Mutating a minibinder against a group 1 truncated hemoglobin

The binder covers a broad, mostly hydrophobic surface of its target, a group 1 truncated hemoglobin from Streptosporangiaceae. Helices form most of this surface, with loops around the edges, and the 63-residue minibinder sets two helices of its own against it. Everything said here about structures and binding comes from computational prediction, not measurement.

Target sequence: MITSPSYYDQIGGAPVVRDVVEHFYERVLGDDDLKPYFTGIDMPRLKRHMVMLLCSVLGGPETYEGRDLGEAHAGMGITSQHYDKVGEHLFAVLKAGGVGEDILRDVGLVLAKVKSSIVADPAETAD

Starting binder: PPLENLSREERRRIRRRIAAIQAIDYAVMYYLKNGGGVEDVEELIRRARIYYEKSKEFIKELL

This is the structural model for those sequences.
Amino acid sequence: MITSPSYYDQIGGAPVVRDVVEHFYERVLGDDDLKPYFTGIDMPRLKRHMVMLLCSVLGGPETYEGRDLGEAHAGMGITSQHYDKVGEHLFAVLKAGGVGEDILRDVGLVLAKVKSSIVADPAETAD
Amino acid sequence: PPLENLSREERRRIRRRIAAIQAIDYAVMYYLKNGGGVEDVEELIRRARIYYEKSKEFIKELL
Repeated sequence: MITSPSYYDQIGGAPVVRDVVEHFYERVLGDDDLKPYFTGIDMPRLKRHMVMLLCSVLGGPETYEGRDLGEAHAGMGITSQHYDKVGEHLFAVLKAGGVGEDILRDVGLVLAKVKSSIVADPAETAD
Repeated sequence: PPLENLSREERRRIRRRIAAIQAIDYAVMYYLKNGGGVEDVEELIRRARIYYEKSKEFIKELL
């Protein structure tokens, strides 16, 4: 029995991940609001590690157990405005990479739905 | 500019912000791998948080 390929497999798998990471960070480092996040960071090393980690997680079976990790706190330390800019850059990279409009719309809906779990309360980021 | 000049608090903030960006990337890539129903948002968030924690660990090595 053969299962249908995922969108990830249909669009090219690991080479696509490398392209997305590369072009995504090109956009991020050209964005004056986001590039200060990366001041002094070894960007080639960060990008290589991210590609390796994404390919490992996306290419193989998930071994993570589904237990609650105990984090009741909202947010991961990014503002709503910067979240939206990150989403815009990722959307542009995927579109340029040939991802179809149906998939892009679903990506946009996913980003909208997870936003409140990733964006930190403004009082908590008090920067 | 050397990272040595940053306080521990600034390093922690930078680590969390970069890891948050990587969690966003992961959430989208995970969706693309799994052929995505948006109704799996809770699972997606849970996995993105695990990835966020792994990313923070690595970024700590860069700081």

Each step mutates the parent sequence, meaning the best design so far. Mutations are always in the binder, and target residues are marked as such.

Step 1. L3I changes a loop residue resting on target G40, and Q22E changes a first-helix residue lying against target M50. Would ordering this pair give me a better binder than I have now? Prediction: no, a much worse one. No reliable pose emerges, so the parent stays. A second acid near binder D25 may be costly on this oily surface, but the two mutations cannot be separated here.

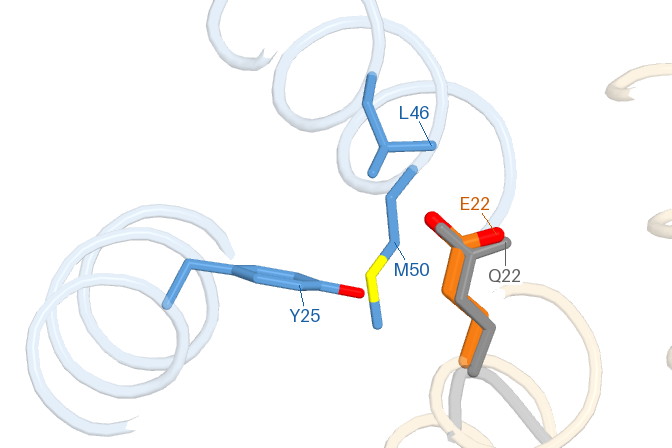
Q22E overlaid on the parent's pose near target Y25, L46 and M50, with the old side chain gray, the new one orange and the target blue. Here and below, any dashes link polar atoms that lie close in one sampled model; some don't hold up in repeat predictions, and the text doesn't count them.

Step 2. I24L and V28P alter the first helix, where I24 meets target Y83, V86 and I118, and V28 meets target L90, V107 and L111. Is the pair expected to enhance affinity, reduce it or leave it alone? Prediction: strongly affinity-reducing. The variant cannot be placed with confidence and is dropped. Proline is the natural suspect, since it breaks a helix's backbone hydrogen bonding.

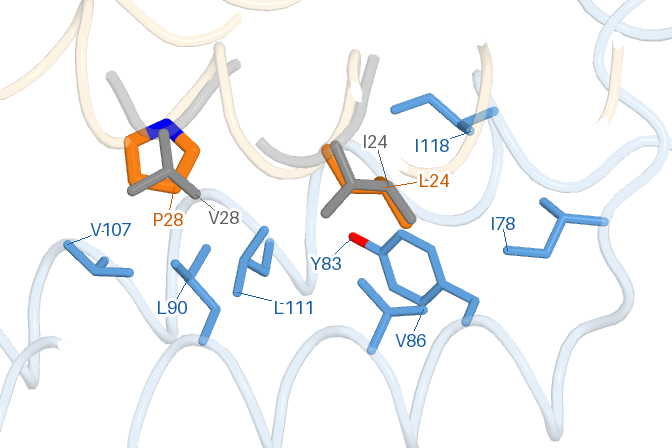
I24L and V28P among target Y83, V86, L90, V107 and L111.

Step 3. K33R replaces a lysine that lies against target Y8 and L58 and hydrogen-bonds to the backbone of target V57, L58 and G60. I50V trims a contact with target L69. Where does this variant land relative to the parent sequence? Prediction: on par, so the parent stays. R33 keeps the packing and the bond to target L58, while V50 shifts to target Y64. Both conservative swaps seem tolerated.

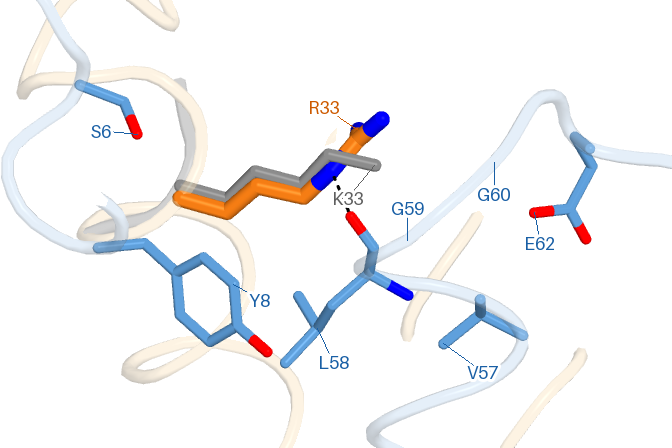
K33R beside target S6, Y8, V57, L58 and G60.

Step 4. L63M changes the binder's last residue, which sits against target I41. Would this be a better binder to order? Prediction: yes, a better binder, and it becomes the parent. M63 only grazes target I41, so the local contact does not explain the gain. Far away, binder Y31 and L32 pick up contacts with target Y7 and Y8, respectively.

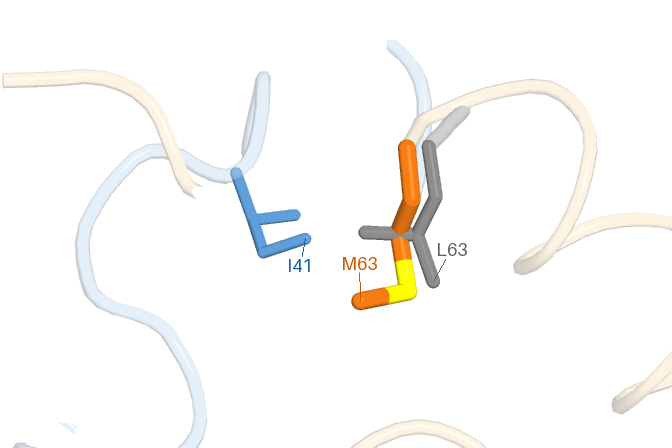
L63M next to target I41.

Step 5. Q22E and D25A change first-helix residues that touch target M50 and F24, respectively. How should we categorise their expected effect on affinity? Prediction: affinity-enhancing, and both carry forward. E22 still meets target M50 and now hydrogen-bonds to target Y25, while A25 contacts target L90. Removing a charge from hydrophobic surroundings plausibly helps. Q22E also appeared in step 1, so its value may depend on losing D25, or L3I may have caused that loss.

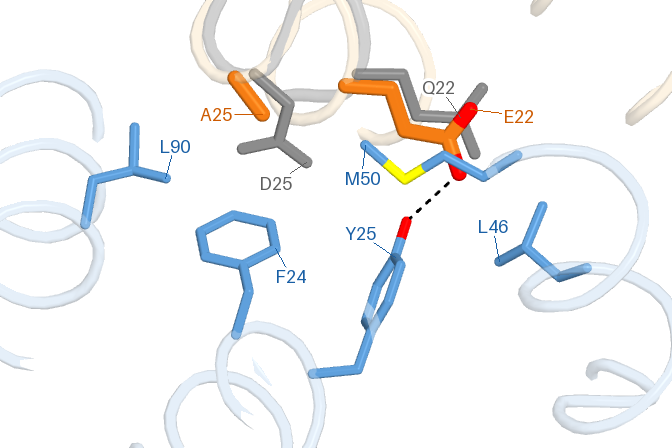
D25A and Q22E with target F24, Y25, M50 and L90.

Step 6. K33A shortens the lysine that rests on target Y8 and L58 and bonds to the latter's backbone. Does it land above or below the parent sequence? Prediction: on par, and the lysine is retained. A33 loses that bond but keeps the packing and its own backbone hydrogen bond to target S6. The charged tip apparently adds little.

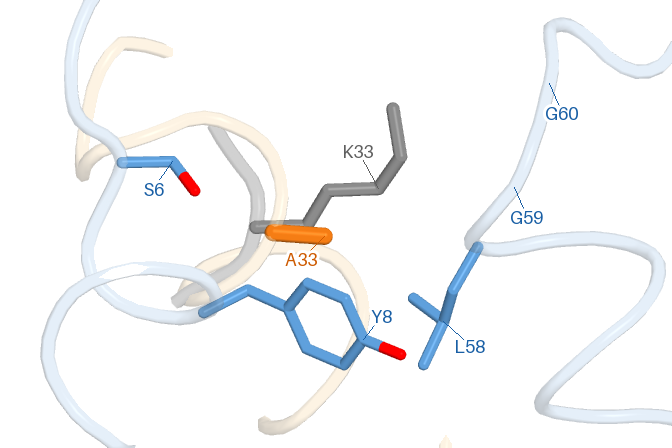
K33A near target S6, Y8 and L58.

Step 7. A23D, V28I, L32I and K33F all fall in the first helix. A23 brushes target M76, V28 meets target V107 and L111, L32 meets target Y7, L94 and V107, and K33 meets target Y8 and L58. Would ordering this set improve on what I have? Prediction: no, a far worse binder, which is set aside. Without a trustworthy pose, the cause is unclear. The new charge or the extra bulk could each fit poorly.

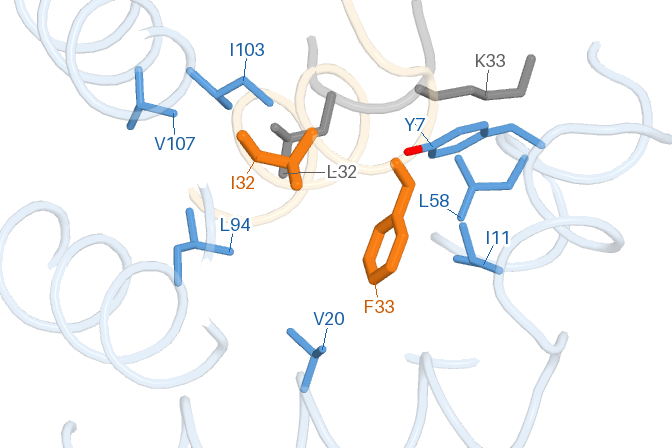
K33F and L32I among target Y7, L58, L94 and V107.

Step 8. R16A and E53D change residues that skim target M76 and L69, respectively. Y51F alters a contact with target L53, L54 and V57, and F58L one with target R45, L46 and H49. Is the expected effect enhancing, reducing or neutral? Prediction: affinity-reducing, so none is kept. F51 trades target V57 for M50, D53 has no lasting contact, and L58 retains only target H49. Losing the broad ring at binder position 58 is a plausible contributor.

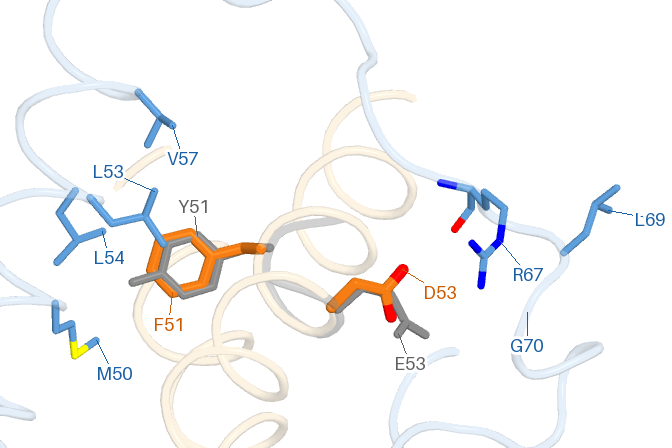
Y51F and E53D with target M50, L53, L54, V57 and L69.

Step 9. R11K and A27G change residues with no lasting target contact. A48M and M63L change residues that graze target M76 and I41, respectively. Where does the variant rank against the parent sequence? Prediction: above it, and all four carry forward, undoing step 4. M48 reaches target I118, L63 settles back onto target I41, and K11 and G27 still make no steady contact. Binder R17 also gains a hydrogen bond to target H82. Methionine may fill space that alanine left empty, though no mutation is isolated.

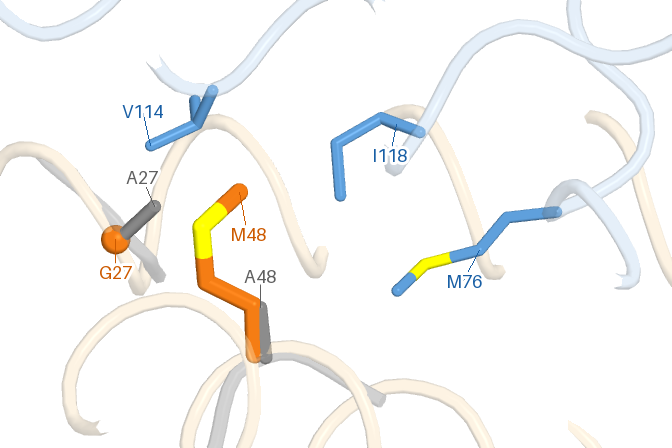
A48M and A27G with target M76, V114 and I118.

Step 10. I24L now comes alone, at a residue lying against target Y83 and V86. Would ordering it get me a better binder? Prediction: no, a worse one, so isoleucine stays. L24 keeps both contacts and adds target L111, but binder R17 loses target I78 and H82, and binder M29 loses target V20. Moving the side chain's branch point may nudge the whole helix.

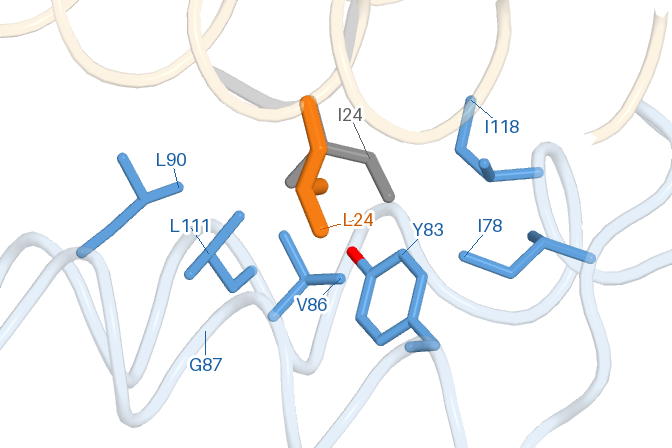
I24L among target I78, Y83, V86 and L111.

Step 11. R16M changes a residue skimming the target loop around M76, and I18M one nestled against target Y37, F38, I41 and L46. With them come A25S, against target F24 and L90, and V28I, against target L90, V107 and L111. Which affinity category is expected? Prediction: strongly affinity-reducing, and the set is discarded. M16 remains peripheral and I28 keeps its partners, but M18 loses target Y37 and S25 makes only faint contact. A hydroxyl at position 25 may suit the hydrophobic surroundings poorly.

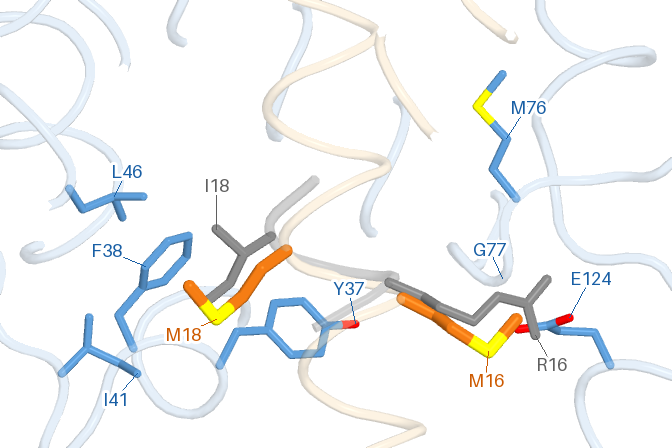
I18M and R16M with target Y37, F38, I41, L46, M76 and E124.

Step 12. A20V enlarges a residue against target M76 and I78, and E22W replaces the hydrogen-bond partner of target Y25. M29Q alters a contact with target V20 and L58, and K54R one with target L53 and Y64. Where does this combination land? Prediction: far below the parent sequence, which stays. No convincing pose is found. Crowding at positions 20 and 22, or added polarity at 29, could be responsible.

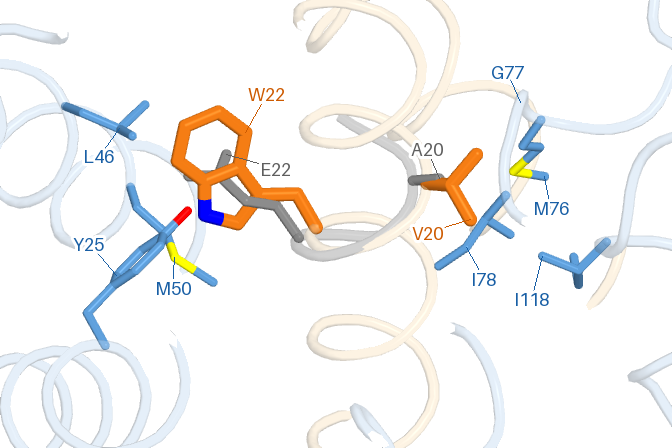
E22W and A20V overlaid on the parent's pose near target Y25, M50, M76 and I78.

Step 13. Y30F removes a hydroxyl from a residue against target L58, and K54I removes a charge beside target L53 and Y64. Is this a better binder to order? Prediction: no, a worse binder, and it is dropped. I54 keeps both partners, but F30 only brushes target V57, and binder Y26 also loses target L58. The first helix may sit less snugly here despite the added hydrophobicity.

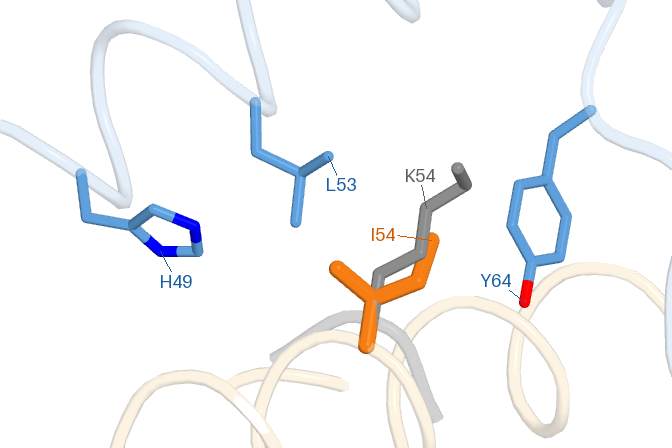
K54I beside target H49, L53 and Y64.

Step 14. L3T changes the contact with target G40, and I21V the one with target F24, F38 and V86. V28F enlarges a residue against target L90, V107 and L111, while K33R changes one against target Y8 and L58. Should we expect higher, lower or unchanged affinity? Prediction: much lower, so the parent stands. T3 loses its contact, V21 keeps its partners, and R33 forms a salt bridge with target E62. F28 additionally reaches target F91, L94 and L104, yet binder I14 and R17 lose contacts with target Y37. The large ring may be levering the helix out of position.

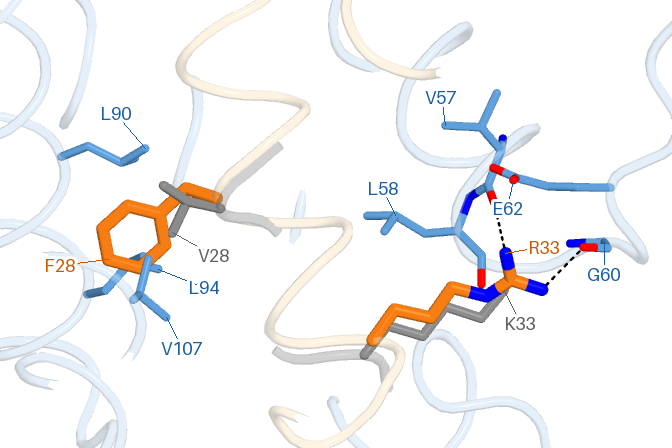
K33R and V28F with target L58, E62, L90, L94 and V107.

Step 15. L3W puts a large ring in place of the leucine resting on target G40. Where does it land relative to the parent sequence? Prediction: below it, so leucine stays. W3 only skims target T39, G40 and I41, while binder I18 loses target L46 and binder A25 loses target F24. This loop seems to offer no pocket for tryptophan.

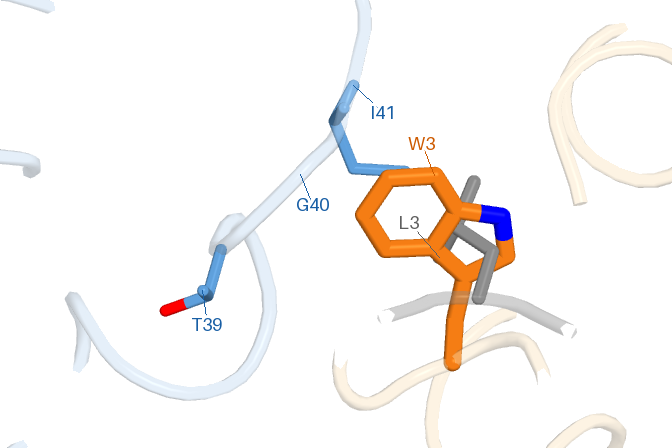
L3W against target T39, G40 and I41.

Step 16. I18V shortens a residue touching target Y37, F38, I41 and L46, and V41I lengthens a second-helix residue touching target K113 and V114. Would ordering the pair give me a better binder? Prediction: no, a worse one, and neither is kept. V18 no longer reaches target I41, and the new isoleucine loses target V114. Both sites may be sensitive to a single methyl group, though either could account for the drop.

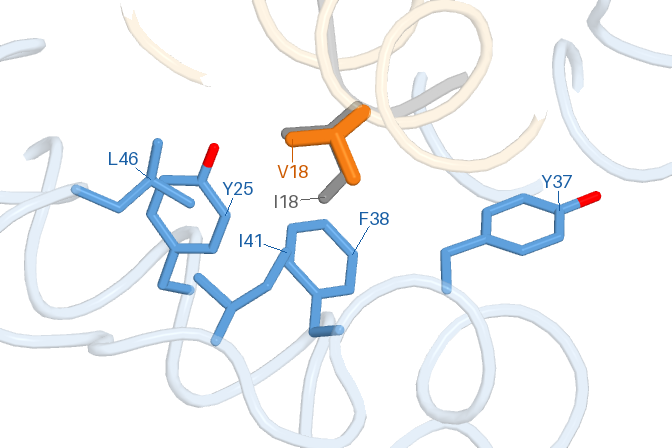
I18V among target Y37, F38, I41 and L46.

Step 17. R12N and R16P change the first helix, where R12 has no lasting contact and R16 skims target G75, M76, G77 and E124. Is the pair expected to be enhancing, reducing or neutral? Prediction: affinity-reducing, leaving the parent unchanged. N12 makes no steady contact and P16 stays peripheral, but neighbouring binder R17 loses target I78 and H82. Both new residues favor helices less than arginine does, so local distortion is plausible.

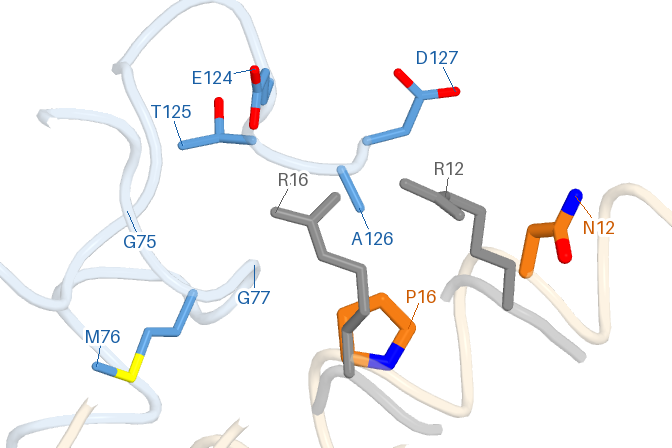
R16P and R12N near target G75, M76, G77 and E124.

The best design overall comes from step 9 and carries R11K, Q22E, D25A, A27G and A48M. It is predicted to be a far better binder than the start, with a confidently modelled interface.

Final binder: PPLENLSREEKRRIRRRIAAIEAIAYGVMYYLKNGGGVEDVEELIRRMRIYYEKSKEFIKELL

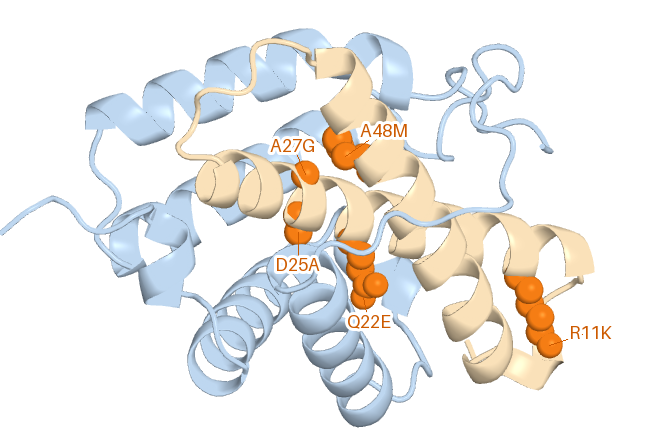
The final complex, with the target pale blue, the binder pale orange and side chains that differ from the start as orange spheres.

The predictions favor an unbroken first helix with closely fitted hydrophobic side chains. That means isoleucine at binder positions 18, 21 and 24, facing target F24, Y37, F38, Y83 and V86, then a small nonpolar residue at 25 and valine at 28, both beside target L90. Binder Y26, M29 and L32 extend this face. Polar groups are favored where they find partners, as binder E22 does with target Y25 and binder R17 with target Y37 and H82. Position 33 is more forgiving and tolerates alanine.

On the second helix, the favored design has methionine at 48 reaching target I118, and aromatic rings at 51 and 58 covering target L53, L54, L46 and H49. Many of these preferences rest on grouped mutations and remain tentative. The predictions argue against proline in the first helix, a charge or hydroxyl at 25, leucine at 24, and large rings at 3 or 28. An extra contact seems of little use when it shifts the rest of the helix.